# Mutating a minibinder against a DksA C4-type domain-containing protein

The target is a DksA C4-type domain-containing protein from Bacillota.

Target sequence: MKERFEKQLQSDFPFMQQNRDKKERNIYRKWGCECSSGWFELIYELCQRITNRYAEEGIPANEIDLEILQIKEKFGTLRFYYKFKGVSGELQAIDFLGVASLRFEPQNCEDNEAKKKLRHDISELVRGYEKRSAHICEYCGERGMFRMDMPWKKTLCDDCYNAYLRKYEEKTKS

Starting binder: GIERVRDLMVRVLANPGDLALINEALDAGMAFLDSAPPEMREERSIAGDSVVYLYHLKDYVEERQ

A model of the two together, with the target as the first chain:
């Protein structure tokens, strides 16, 4: 993603700031958003929706308890990996050595019903935006579709897909 | 390379409470991501997913100690 867009996310959303405490084993803090700039508006809107949902509970933006672990593209969709600070996610026994996707769903361990509902609503927002990315061109943000006939399968609009094909032909002619 | 990350992940799954093994696998995954070229997309994706999984597992194990 273009540096100006990553800077905008960090400026507008405190929980998106990359290197506040140098957590060396955090992929997001090292590499930021590992996707193309066409998903900037999608990610920005998600961050606004998260911020607004916390504000409904009287929680200011600088007190949002999200730790972002990795943001990337995988199989043409956005992957927005996070945890709630001070809350362990429930571990699922999942196959990951190329058989299934690795995903933890942050678990709601609070007895406070309002906080339980808040965390559930955040999880549903994230899941919904990941699903929306399947129809948004990763490169330009226009309506896209999954392109299976590429070395790396991506969600691209026709124009960005055709531009990729032209670049691939130029490389193979050299 | 990625073979070391895969081996450590298999060993972690066999011993999910072993923090030293979890830490070794985390370090291996991060080191792979630091050195691997962007063209190794599948291998980098496996390493990245492994690191995220191990991050959650480490928190879970530490909280129960």
């Amino acid at each position: 993603m273009k540096e100006r867009f990553e800077k905008q996310l960090q400026s507008d959303f405190p929980f998106m700031q990359q290197n506040r405490d140098k957590k060396e084993r955090n992929i997001y803090r090292k590499w930021g958003c590992e996707c193309s700039s066409g998903w900037f508006e999608l990610i920005y809107e998600l961050c606004q929706r998260i911020t607004n949902r916390y504000a409904e509970e009287g929680i200011p933006a600088n007190e949002i308890d999200l730790e972002i672990l990795q943001i990337k593209e995988k199989f043409g969709t956005l992957r927005f990996y996070y945890k709630f600070k001070g809350v362990s996610g429930e571990l699922q026994a999942i196959d990951f050595l190329g058989v299934a996707s690795l995903r933890f769903e942050p678990q709601n361990c609070e007895d406070n019903e309002a906080k339980k509902k808040l965390r559930h609503d955040i999880s549903e927002l994230v899941r919904g935006y990941e699903k929306r990315s399947a129809h948004i061109c990763e490169y330009c943000g226009e309506r896209g579709m999954f392109r299976m006939d590429m070395p790396w399968k991506k969600t691209l609009c026709d124009d960005c897909y055709n531009a990729y094909l032209r670049k691939y032909e130029e490389k193979t002619k050299s | 390379g990625i073979e070391r990350v895969r081996d450590l992940m298999v060993r972690v799954l066999a011993n999910p409470g072993d923090l030293a093994l979890i830490n070794e696998a985390l370090d291996a995954g991060m080191a792979f991501l630091d050195s691997a070229p962007p063209e190794m997309r599948e291998e980098r994706s496996i390493a990245g997913d492994s690191v995220v999984y191990l991050y959650h597992l480490k928190d879970y194990v530490e909280e129960r100690q």

Every structure and outcome here is a computed prediction, untested by experiment.

## D34E and Y55T

What would you expect D34E and Y55T to do to the starting design's binding, if anything?

Prediction: Probably strengthen it greatly. On binder helix 3, Y55 touches target R25, E67, L69 and K83, while the smaller threonine reaches only L69. On helix 2, E34 keeps the aspartate's salt bridge to target K30 and its contact with W31. The tyrosine may crowd its site, but neither mutation is tested alone. This mutant becomes the current lead.

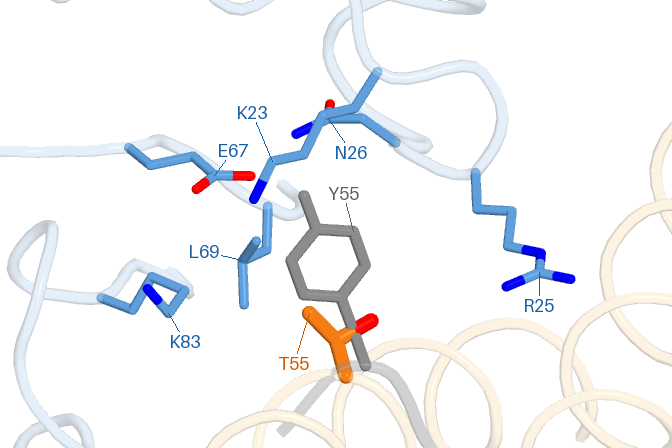
Y55T near target R25, E67, L69 and K83, with the old side chain gray, the new one orange and target residues blue. Here and below, any dashes link polar atoms that lie close in one sampled model; the text follows the consensus of the predictions, so the two can differ.

## M30Q and E34Y

Can you tell me whether M30Q with E34Y improves or worsens binding?

Prediction: Worsens it sharply, leaving no reliable bound structure. In the current lead, M30 lies against target R25, K30 and W31, and E34 pairs with target K30. Glutamine is more polar than methionine and tyrosine lacks glutamate's charge, so either could be responsible. Neither is kept.

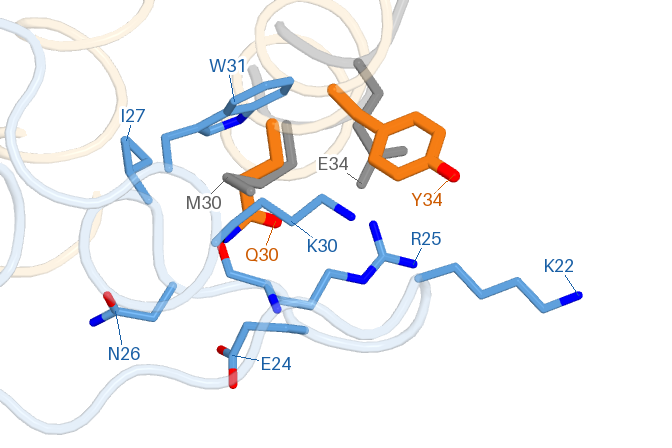
M30Q and E34Y beside target R25, I27, K30 and W31.

## V51E and E63S

So if I introduce V51E and E63S, does binding go down?

Prediction: Yes, it drops steeply, and the binder's placement becomes uncertain. Binder V51 normally meets target I27, a hydrophobic neighbour likely to suit a carboxylate poorly. Serine may also be too short to keep E63's hydrogen bond to target S88. The current lead stands.

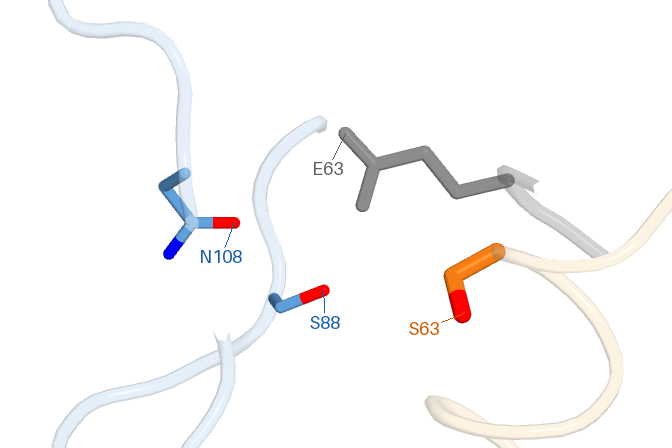
E63S laid onto the earlier design's pose, near target S88 and N108.

## N23D and I46E

What do you expect from N23D together with I46E?

Prediction: Probably stronger binding. Binder N23 hydrogen-bonds to target R25, and the similarly sized aspartate turns this into a salt bridge. I46 has no consistent partner, whereas E46 rests against target L97, and neighbouring binder S45 adds a hydrogen bond to target K72. Either site could supply the gain, and both mutations enter the current lead.

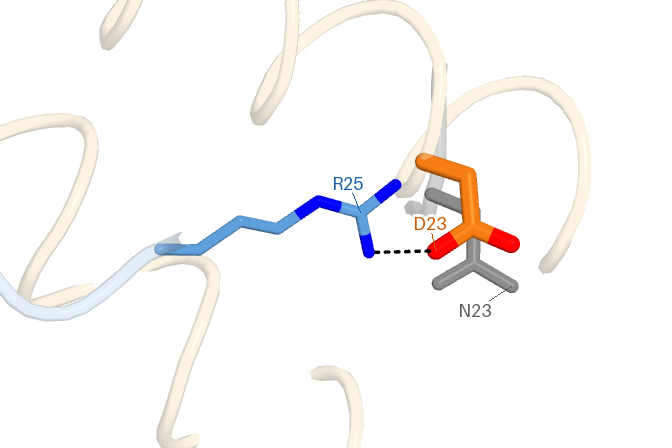
N23D next to target R25.

## E46Q and V51A

Does the pair E46Q and V51A improve binding or worsen it?

Prediction: Worsens it considerably. Alanine hardly reaches target I27, which V51 covers. Q46 leaves target L97 and only grazes G98, while binder S45 loses its added hydrogen bond to target K72. Looser packing and the lost charge are both plausible causes. We keep E46 and V51.

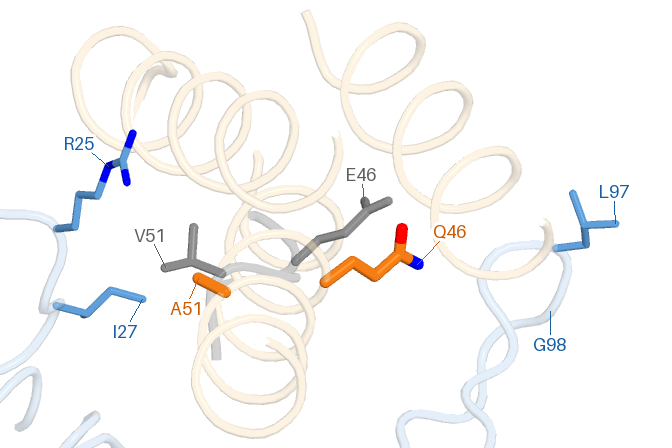
V51A and E46Q with target R25, I27, L97 and G98.

## S45D and R64S

If I make S45D and R64S, does binding fall?

Prediction: No, it holds about steady. D45 retains the backbone hydrogen bond to target K72 and adds salt bridges to K72 and K74. S64 still touches target Q107 but loses arginine's hydrogen bond to the target E105 backbone. The effects may cancel, or both may be small. The current lead is unchanged.

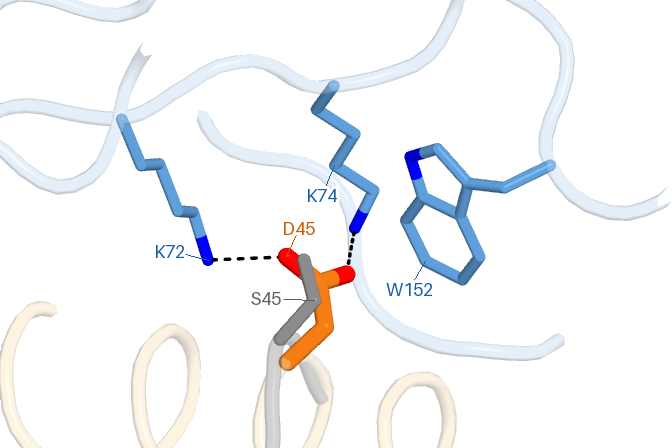
S45D among target K72, K74 and W152.

## L33F and R41E

What, if anything, should L33F and R41E do to binding strength?

Prediction: Probably nothing much. F33 keeps leucine's contacts with target I27 and W31 and also reaches target E34, which now pairs with binder R44. E41 stays against target W152 and removes a positive charge near K154. These changes look favorable, so the contacts leave the flat result unexplained. Neither mutation goes forward.

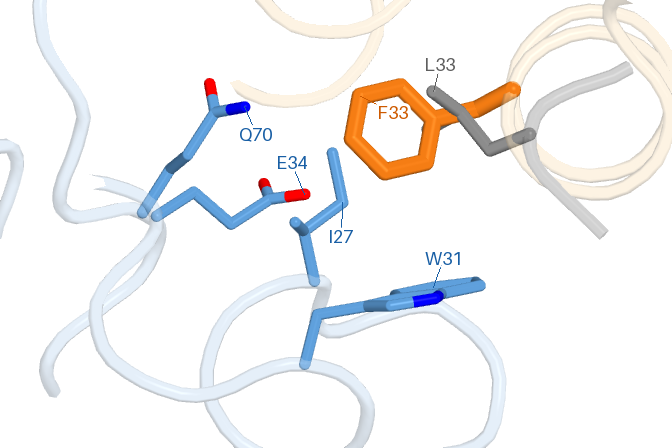
L33F with target I27, W31, E34 and Q70.

## V52I and Y60H

Would you say V52I with Y60H improves or worsens binding?

Prediction: Worsens it severely, with no dependable complex to inspect. In the current lead, V52 sits against target L69 and Y81, and Y60 against target F104. Isoleucine's extra carbon may not fit, and histidine offers a smaller, more polar ring. Both are set aside.

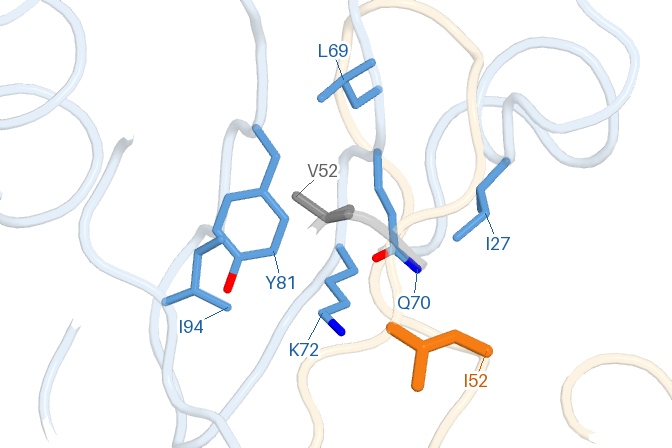
V52I laid onto the earlier design's pose, near target L69, Q70 and Y81.

## R44F and K58Q

So with R44F and K58Q, does binding go down?

Prediction: Yes, a long way. Binder R44 only brushes target E34, while F44 settles against target W31. Q58 removes a positive charge near target R25 and scarcely contacts it. Added packing and less repulsion would ordinarily help, so the contacts do not account for this loss. The current lead stays.

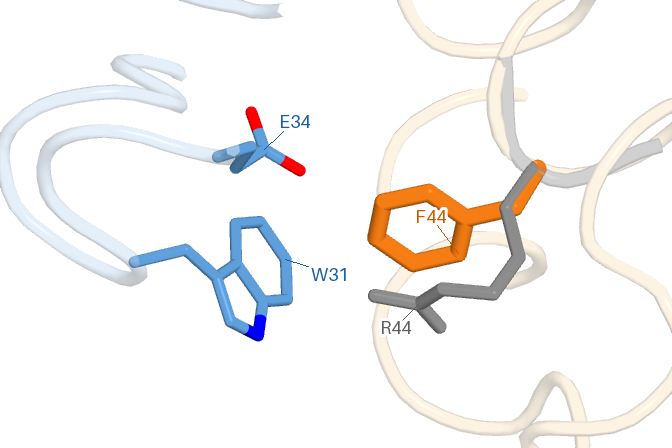
R44F beside target W31 and E34.

## L26H

What would you expect L26H alone to do to binding?

Prediction: Probably strengthen it. Leucine simply leans on target R25; histidine does so too, and also hydrogen-bonds to its backbone. That polar anchor plausibly explains the gain. Elsewhere, binder R6 and Y53 pick up target L97 and F96 respectively, while binder M30 lets go of target K30. H26 joins the current lead.

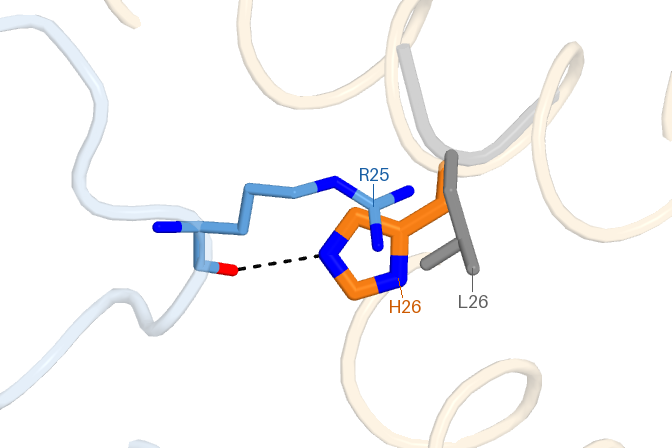
L26H alongside target R25.

## D59E

Can you tell me whether D59E improves or worsens binding?

Prediction: Worsens it greatly. Glutamate preserves the salt bridge to target K83 and adds a hydrogen bond to the target G86 backbone. However, binder R6, M30 and E63 lose their packing with target L97, I27 and S88 respectively. Perhaps accommodating the longer side chain shifts the whole binder. D59 remains.

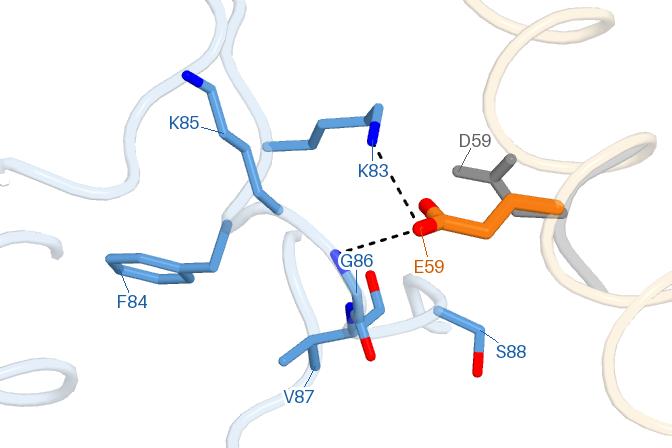
D59E near target K83, G86 and S88.

## E63D

If I introduce E63D, does binding drop?

Prediction: No, it stays roughly level. Both acids touch target S88 and hydrogen-bond to it, suggesting that this loop contact tolerates a shorter side chain. The current lead keeps E63.

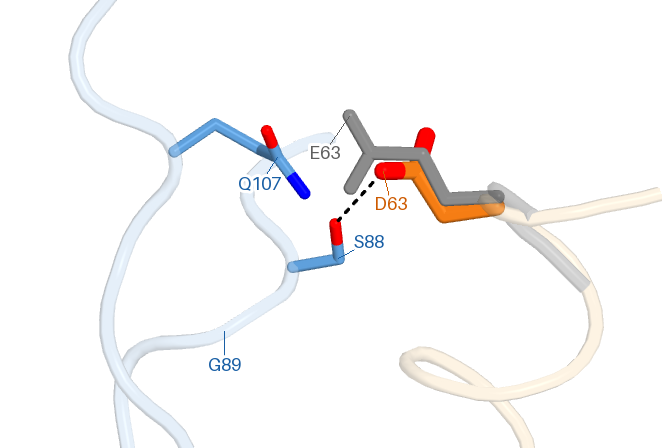
E63D with target S88, G89 and Q107.

## D27Q and E46N

How would you expect binding to respond to D27Q and E46N?

Prediction: It probably weakens a great deal. Binder D27 forms a salt bridge with target R25, which neutral Q27 only skims. N46 remains against target L97 and gains a hydrogen bond to K74. The lost salt bridge is a likely cost, although both mutations remove an acid and their effects cannot be separated. Neither is retained.

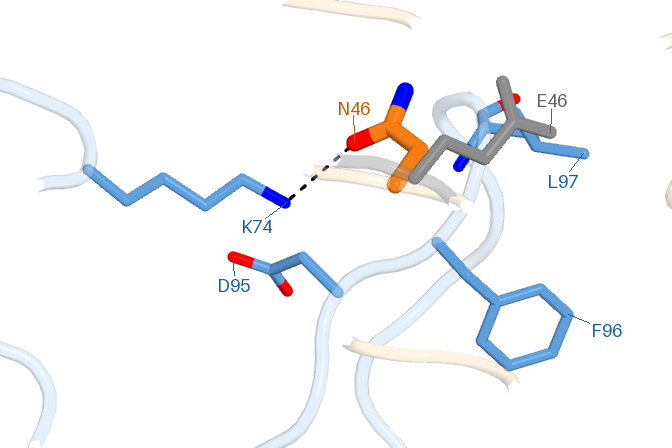
E46N near target K74, D95, F96 and L97.

## V52I and R64Y

Is binding improved or worsened by V52I with R64Y?

Prediction: Much worsened, and the binder cannot be placed reliably. In the current lead, R64 has no stable partner, while V52 nestles against target L69 and Y81. Both mutants containing V52I fare badly, which hints at a tight site, though V52I is never tested alone. The current lead holds.

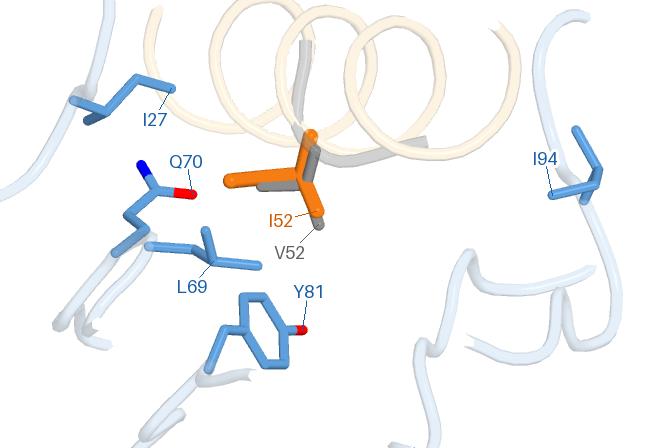
V52I among target I27, L69, Y81 and I94.

## D7E and H26L

So if I introduce D7E and H26L, does binding go down?

Prediction: Yes, it drops. Binder position 7 makes no lasting target contact with either acid. Restoring leucine at 26 keeps the contact with target R25 but gives up the backbone hydrogen bond. That is the likelier cause, given the result for L26H alone. We keep D7 and H26.

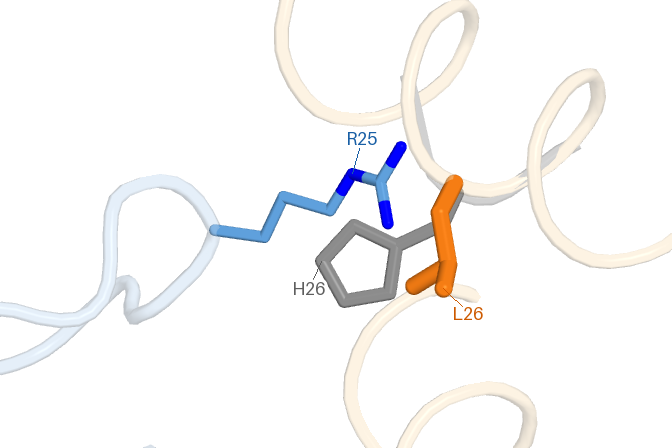
H26L next to target R25.

## M30F and R64G

What would you expect M30F and R64G to do to binding?

Prediction: Probably weaken it drastically, with no trustworthy bound arrangement. Binder M30 fits among target R25, I27 and W31, where a rigid ring may be too bulky. Binder R64 lacks a consistent contact, but glycine could loosen the end of its helix. Neither mutation is adopted.

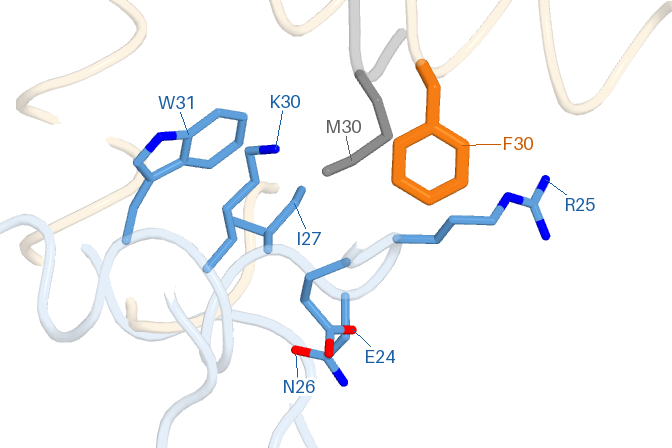
M30F laid onto the earlier design's pose, near target R25, I27, K30 and W31.

## What this target wants from a binder

The best design carries N23D, L26H, D34E, I46E and Y55T, and is predicted to bind far better than the start.

Final binder: GIERVRDLMVRVLANPGDLALIDEAHDAGMAFLESAPPEMREERSEAGDSVVYLTHLKDYVEERQ

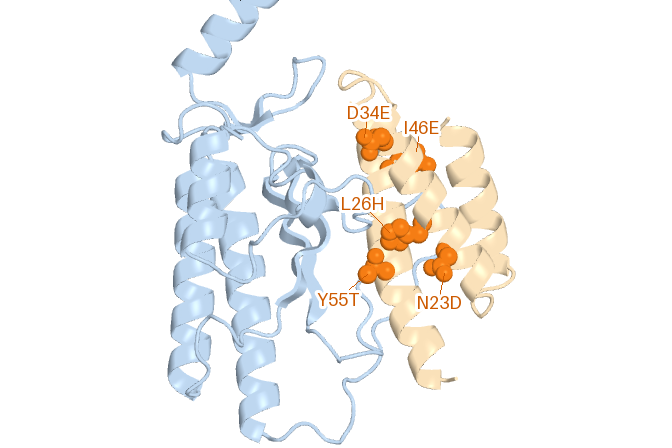
The final complex, with the target pale blue, the binder pale orange and side chains that differ from the start as orange spheres.

The predictions favor acids facing the target's basic residues: binder D23 and D27 at target R25, binder E34 at target K30, binder D49 at target K72 and K74, and binder D59 at target K83. Length matters at position 59, where aspartate is strongly preferred, while either acid serves at 63. Histidine at 26, which bonds to the target R25 backbone, is the only gain isolated to a single mutation.

They also favor closely fitting hydrophobic side chains: flexible M30 against target I27 and W31, V51 against target I27, and V52 against target L69 and Y81. A small threonine at 55 and glutamate at 46 belong to the better designs too, though all these preferences rest on paired mutations.

The predictions argue against lengthening binder D59 and, less directly, against neutralizing D27 or E46, replacing M30 or V51, enlarging V52, or combining R44F with K58Q. Extra contacts alone do not guarantee stronger predicted binding.